Interviewer: Which surface of the target does this antibody cover?

Designer: The target is an H-NS histone family protein, and the antibody Fv covers a patch of helices and neighbouring loops. The patch has an acidic stretch, a polar loop, and a helix with leucine and tyrosine among basic side chains. The structures here are computer models, and every effect on binding is predicted from them, not measured.

Interviewer: The target sequence is: MTTAEALEKIYESLANDNVELDAAIKDLKAALAAEGLKEAVVEPTRLAQNNRQGRKLMQSYFKKKGVTVTFAA

The starting design is: VH: EVQLVQSGAEVKKPGSSVKVSCKASGGSFRRSTISWVRQAPGQGLEWMGGIVIFSGKTNYAQKFQGRVTITADESTSTAYMELSSLRSEDTAVYYCARLRIGSDKAISWGQGTLVTVSS VL: NFMLTQPHSVSESPGKTVTISCTRSSGSIDDYYVYWYQQRPGSAPTTVIYRNDKLASGVPDRFSGSIDSSSNSASLTISGLKTEDEADYYCQSYDDDLEADVFGGGTKLTVL

Predicted structure:
């Protein structure tokens, strides 16, 4: 699974009340490692909670799961 | 349906403490923030503090710093707010409110817990 | 620290439209979501608008929320007023520096 495919699973989970979010984060972590990437670049317009509070909480949760997230410009 | 169920009303004496519980159902409890908000008779809503469940990180309004403690127990999906050194002006209805992190769901409110502080 | 300022009370006749304002004193209204809560006498608050303009489940579509960047304010608009809309209404936003919720003072809506 590519990082792009894993990110699509993340976006789908976020749009569906976080259904299977932890499994999607695990897949994203594995995809990042397989591609030699240190961080996931997330499209902020794809988030259900696209404001400073929501983005900070998301980053904190993903980092606790071992995934560093940054946001595209 | 997402619900927050709070513990029952309490009558307390000045100088004592009260601990109010807030049990959450629906969705992942750990991916929540729980805020505590009170409302004195005839007054508006006043934020007391909150907790980010997955990290245990708490923040308190300065007015309550040193008197309020917010905790959570993930095994029972329950948050707690303890207010110490009670005074008559602490008589209020105490609410919990839940934000589900990353979710497109609205904030949920508990039914409220009346705490009466009287000598 | 910032405040959210609401009018103390508003009133209007059934079938008419009312707008309740919520003005942020410092920082930008655009940076954090605004929520609107309805509280009927003797009841807990319930969410009517979340994330600026999203209607909570079960809330009639005659309720709407909006943001005005130029006045640094949010608005709750209720069209087709019904007597059941008589309640207190609170706006709420977030202070990122304090990591704290901030509530407006509340607006008593009377439907005459």
């Amino acid at each position: 699974m590519t990082t792009a495919e894993a990110l699509e699973k993340i976006y789908e989970s976020l749009a569906n009340d976080n259904v299977e979010l932890d499994a999607a984060i695990k897949d994203l972590k594995a995809a990042l490692a397989a591609e030699g990437l240190k961080e996931a670049v997330v499209e902020p317009t794809r988030l259900a909670q696209n404001n400073r509070q929501g983005r900070k909480l998301m980053q904190s949760y993903f980092k606790k799961k071992g995934v560093t997230v940054t946001f595209a410009a | 349906e997402v619900q927050l169920v709070q513990s029952g009303a309490e009558v307390k004496k000045p100088g004592s403490s009260v601990k109010v519980s807030c049990k959450a159902s629906g969705g992942s409890f750990r991916r929540s923030t729980i805020s505590w908000v009170r409302q004195a008779p005839g007054q508006g809503l006043e934020w007391m503090g909150g907790i980010v469940i997955f990290s245990g990180k708490t923040n308190y309004a300065q007015k309550f710093q040193g008197r309020v403690t917010i905790t959570a127990d993930e095994s029972t999906s329950t948050a707690y707010m303890e207010l110490s050194s009670l005074r008559s002006e602490d008589t209020a209805v105490y609410y919990c409110a839940r934000l589900r992190i990353g979710s497109d769901k609205a904030i949920s409110w508990g039914q409220g817990t009346l705490v009466t502080v009287s000598s | 620290n910032f405040m959210l300022t609401q009018p103390h009370s508003v009133s209007e006749s059934p079938g008419k439209t009312v707008t309740i304002s919520c003005t942020r004193s410092s920082g930008s209204i655009d940076d954090y979501y605004v929520y609107w809560y309805q509280q009927r006498p003797g009841s807990a608050p319930t969410t009517v608008i979340y994330r600026n303009d999203k209607l909570a489940s079960g809330v009639p579509d005659r309720f709407s929320g909006s943001i005005d960047s130029s006045s640094n304010s949010a608005s709750l608009t209720i069209s087709g007023l019904k007597t059941e809309d008589e309640a207190d209404y609170y706006c709420q936003s977030y202070d990122d520096d304090l990591e704290a919720d901030v509530f407006g003072g509340g607006t008593k809506l009377t439907v005459l």

Numbering runs sequentially along each chain, without an antibody scheme. Binder residues are marked heavy or light, and the rest are the target's. What happens with heavy I101->T?

Designer: Heavy I101, in CDR-H3, rests against L57 and makes a backbone hydrogen bond to N18. The variant ranks far worse than the start. It has no reliable modelled placement, so I can only infer that the smaller, more polar threonine is a poor partner for that leucine.

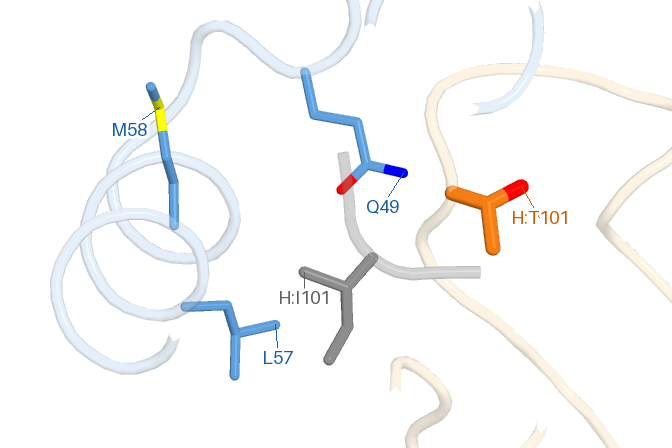
Heavy I101->T is laid onto the earlier design's pose near Q49, L57 and M58, with the old side chain gray, the new one orange and target residues blue. Throughout, dashed lines are the polar contacts of just the one model drawn; only those that persist from model to model count as bonds in the text.

Interviewer: How about light D96->E, which keeps the charge?

Designer: Light D96, in CDR-L3, lies against K56 and forms a salt bridge with it. The predicted effect is strongly negative. The variant's position on the target is uncertain, but the extra length may be hard to accommodate.

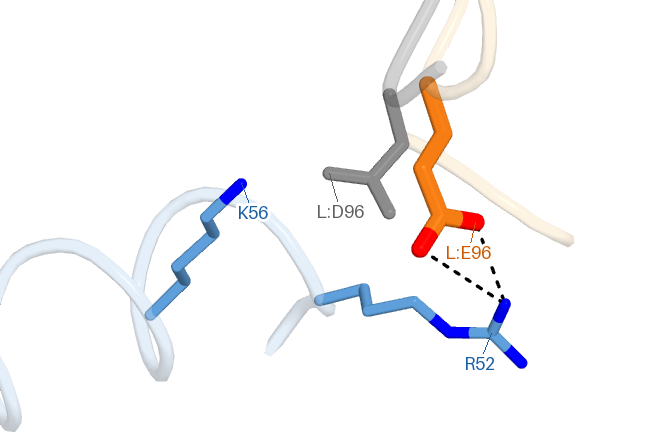
Light D96->E is shown with target R52 and K56.

Interviewer: And light Y94->L, in the same loop?

Designer: The tyrosine leans on Q53. With leucine, the design is expected to be a much weaker binder. No dependable arrangement emerges, though a broad, flat ring plausibly covers the glutamine in a way a branched chain cannot.

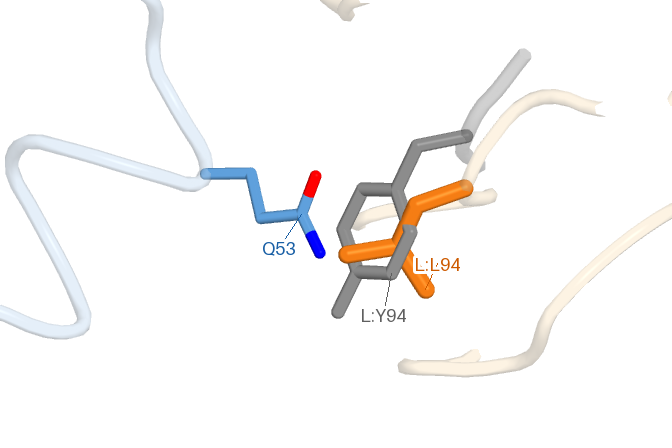
Light Y94->L appears beside target Q53.

Interviewer: What does heavy R31->N do?

Designer: This CDR-H1 arginine lies across L21 and Y61, hydrogen bonds to Y61 and forms a salt bridge with D22. Replacing it is predicted to be very harmful. The new contacts are unclear, but asparagine lacks the reach and charge that probably make arginine fit.

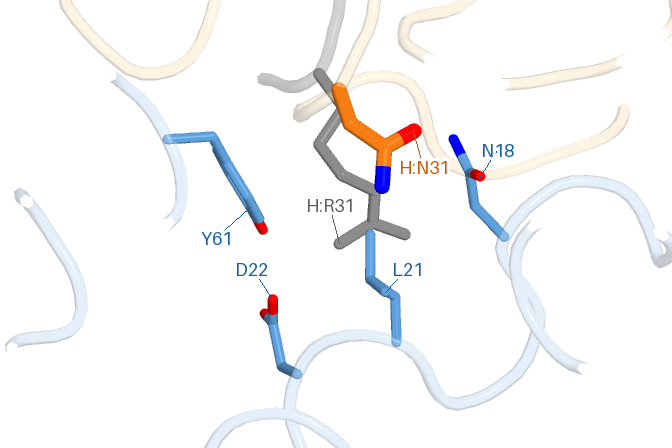
Heavy R31->N is shown among target N18, L21, D22 and Y61.

Interviewer: What about heavy R31->T instead?

Designer: The same contacts with L21, D22 and Y61 are at stake, and this variant ranks worse than the start. Threonine touches Y61 and hydrogen bonds to N18, and heavy I101 also reaches Y61. However, the salt bridge goes, as do backbone hydrogen bonds from heavy R100 and heavy S103 to Q49. Again, a short neutral residue seems an inadequate substitute.

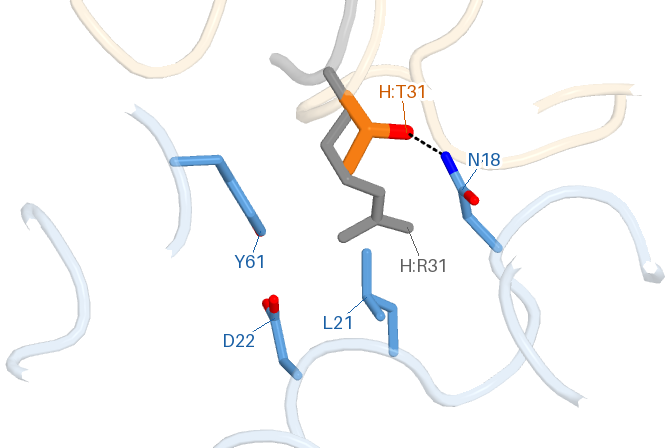
Heavy R31->T is shown among target N18, L21, D22 and Y61.

Interviewer: How does light Y32->S fare?

Designer: Light Y32, in CDR-L1, sits against R52. The variant is predicted to bind better and becomes the best design so far. Serine only grazes N51, but light D96 now meets R52 and hydrogen bonds to the Q53 backbone, giving up its K56 salt bridge. Light Y33 also loses its packing against N50. Removing the ring may let the acidic CDR-L3 approach the target's arginine.

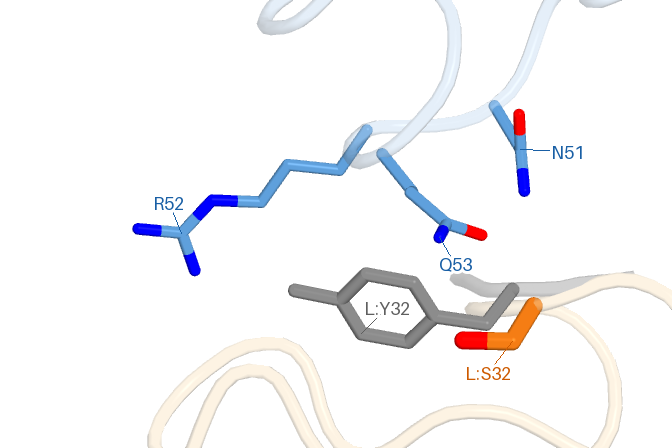
Light Y32->S appears with target N51, R52 and Q53.

Interviewer: With that serine carried forward, what comes of heavy L99->M?

Designer: The leucine, in CDR-H3, only brushes Q49 and Q53. The predicted effect is positive, so methionine stays. It keeps those faint contacts and just reaches L57. A flexible, unbranched chain may fit the space more comfortably, although such slight contacts hardly explain the gain.

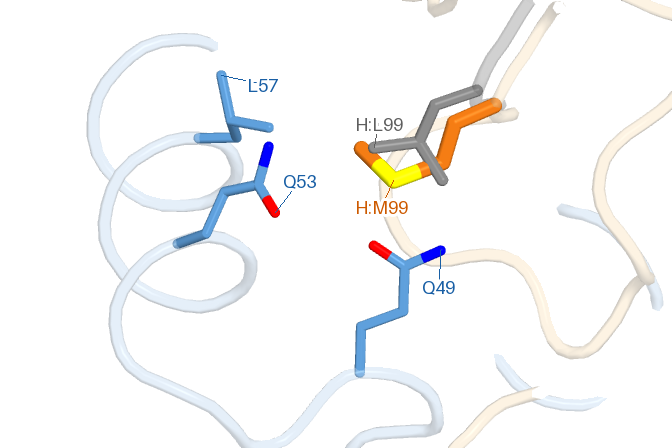
Heavy L99->M is drawn with target Q49, Q53 and L57.

Interviewer: And heavy V52->I?

Designer: Heavy V52, in CDR-H2, presses against L57. The variant ranks about level with the best design so far, and valine is retained. Isoleucine makes the same contact, suggesting that either hydrophobic side chain is enough.

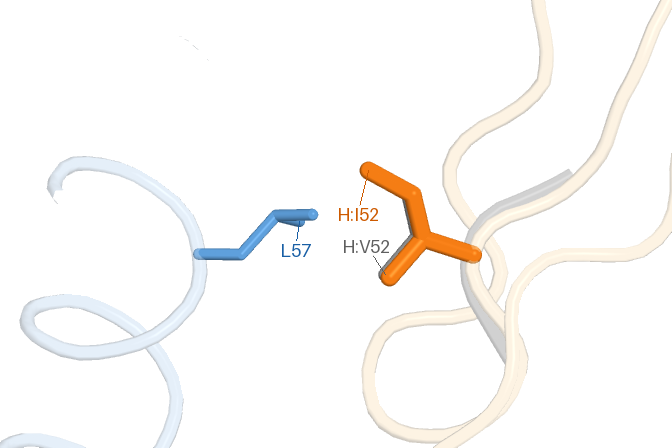
Heavy V52->I appears beside target L57.

Interviewer: What happens with heavy S103->N?

Designer: This CDR-H3 serine hydrogen bonds to D17 and makes a backbone hydrogen bond to Q49. The replacement is predicted to be harmless but no improvement, so it is not kept. Asparagine preserves the Q49 bond, touches A48 and bonds to the L14 backbone instead of D17. Elsewhere, packing is gained on D17, L57 and Y61, while heavy R31 and heavy R100 lose hydrogen bonds. These changes may simply cancel.

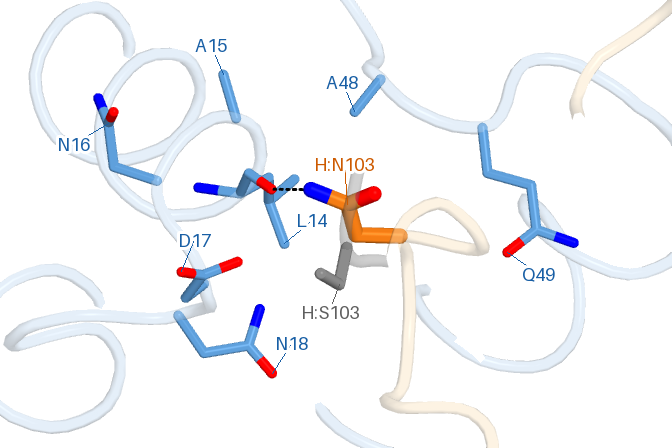
Heavy S103->N is shown with target L14 through N18, A48 and Q49.

Interviewer: What does the trial of light E99->W show?

Designer: The glutamate, in CDR-L3, has only marginal contact with K56. With tryptophan, the design is predicted to bind far worse. The ring finds no lasting contact with the target. Losing a negative charge near lysine could matter, as could added bulk in the loop.

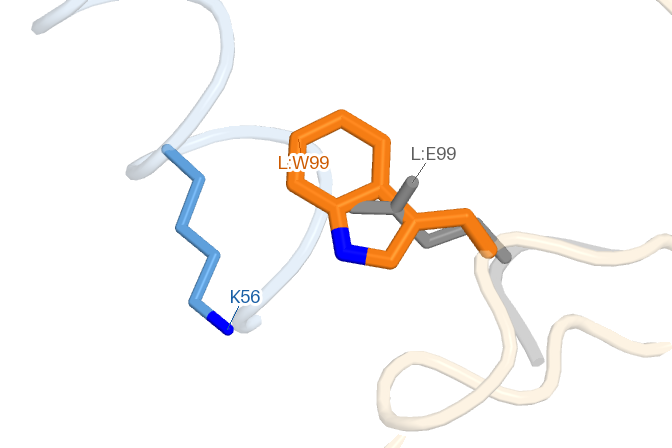
Light E99->W is drawn with target K56.

Interviewer: And heavy D104->E?

Designer: This CDR-H3 aspartate scarcely reaches A48. The variant ranks far worse. Glutamate makes fuller contact with A48, but neighbouring heavy S103 loses its backbone hydrogen bond to Q49. The longer chain may push the loop out of position, so more contact need not mean a better fit.

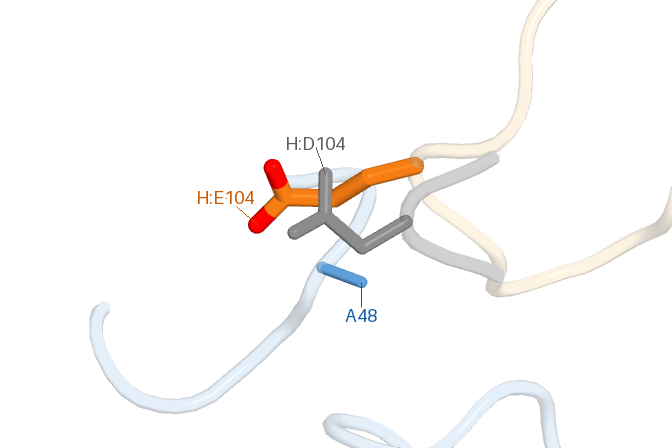
Heavy D104->E appears beside target A48.

Interviewer: How does heavy R31->N behave now that light S32 and heavy M99 are present?

Designer: Here the arginine touches L21, D22 and Y61 as before, and also hydrogen bonds to the N18 backbone. Once more, the predicted effect is strongly negative. Asparagine merely rests against N18, and heavy R100 and heavy S103 lose their backbone bonds to Q49. Light D96 gains salt bridges with R52 and K56, apparently too little to offset the missing arginine.

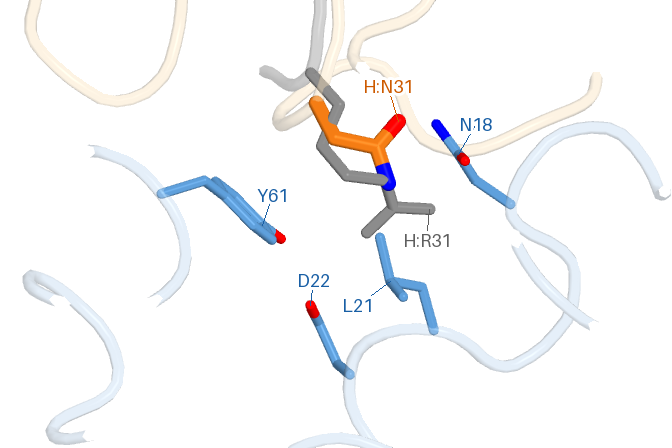
Heavy R31->N is drawn with target N18, L21, D22 and Y61.

Interviewer: What about light Y33->V?

Designer: This CDR-L1 tyrosine spans Q49, N50 and N51 and hydrogen bonds to the N50 backbone. The variant is expected to be a far weaker binder. Valine reaches only N51, and although the heavy chain gains some packing, it loses hydrogen bonds to D17, Q49 and Y61. A large ring with a polar tip probably suits this polar loop and helps steady the wider interface.

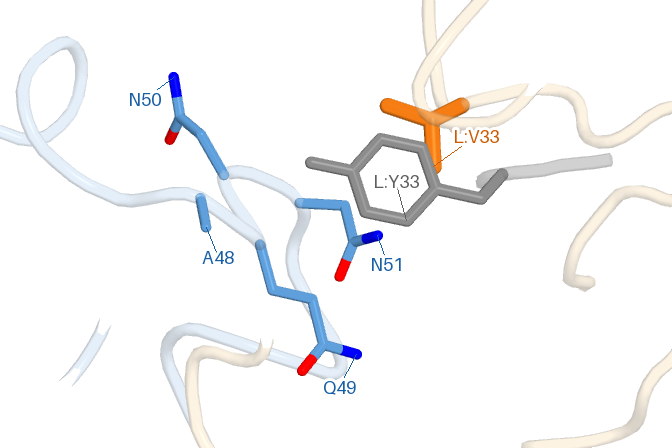
Light Y33->V is shown with target A48, Q49, N50 and N51.

Interviewer: How does heavy S103->A turn out?

Designer: The serine still has its hydrogen bond to D17 and its backbone bond to Q49. Alanine is predicted to be helpful and joins the best design so far. The Q49 bond survives, while the D17 bond goes, along with the bond from heavy R31 to the N18 backbone. Together with the asparagine trial, this suggests the hydroxyl is dispensable. The contacts do not explain why alanine comes out ahead.

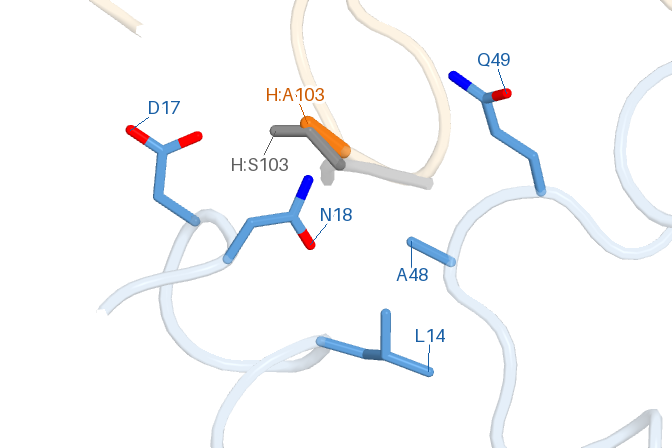
Heavy S103->A appears with target L14, D17, N18, A48 and Q49.

Interviewer: And heavy R30->E?

Designer: Heavy R30, in CDR-H1, puts a positive charge near the likewise positive K65. The variant ranks better, and the replacement is kept. Glutamate forms a salt bridge with K65 and both touches and hydrogen bonds to Y61, while heavy F54 gains packing and a backbone hydrogen bond with K64. Turning repulsion into attraction probably outweighs the glutamate's closeness to the acidic D22.

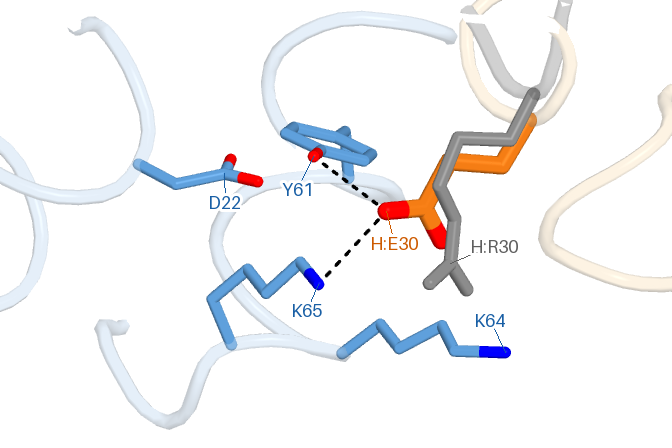
Heavy R30->E is shown with target D22, Y61, K64 and K65.

Interviewer: Which design ranks best overall?

Designer: The one combining light Y32->S, heavy L99->M, heavy S103->A and heavy R30->E. It is predicted to bind far better than the start, and its interface is modelled with confidence.

Its sequence is: VH: EVQLVQSGAEVKKPGSSVKVSCKASGGSFERSTISWVRQAPGQGLEWMGGIVIFSGKTNYAQKFQGRVTITADESTSTAYMELSSLRSEDTAVYYCARMRIGADKAISWGQGTLVTVSS VL: NFMLTQPHSVSESPGKTVTISCTRSSGSIDDSYVYWYQQRPGSAPTTVIYRNDKLASGVPDRFSGSIDSSSNSASLTISGLKTEDEADYYCQSYDDDLEADVFGGGTKLTVL

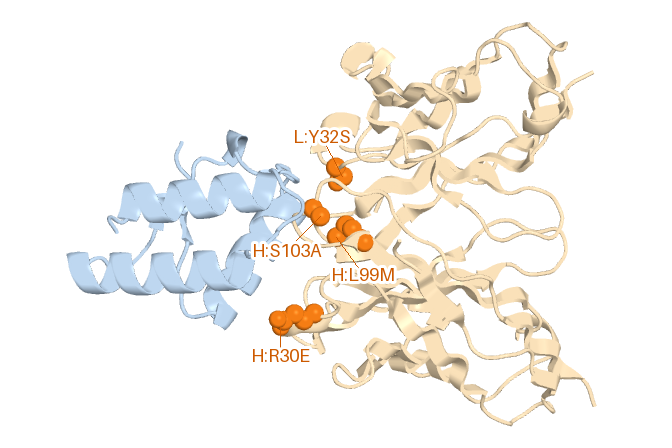
The whole final complex shows the target in pale blue, the binder in pale orange and side chains that differ from the start as orange spheres.

Interviewer: So what does this target want from a binder?

Designer: The predictions favor hydrophobic cover for L57, from heavy I101 and a valine or isoleucine at heavy position 52. They favor tyrosines at light Y33 against the polar loop and light Y94 against Q53. Heavy F54 adds an aromatic ring over S60, Y61 and K64, though no trial tests it.

Charges are best matched locally, with heavy R31 facing D22 and the adjacent heavy E30 facing K65. In the final model, heavy R100 also pairs with D17, light D97 with R52 and light E99 with K56, while CDR-H3 holds Q49 through backbone hydrogen bonds. Small side chains are favored at light S32 and heavy A103, and a flexible one at heavy M99.

The predictions argue against shrinking heavy R31, heavy I101, light Y33 or light Y94, and against putting a bulky neutral ring in place of light E99. They also disfavor lengthening light D96 or heavy D104, even when the charge is preserved.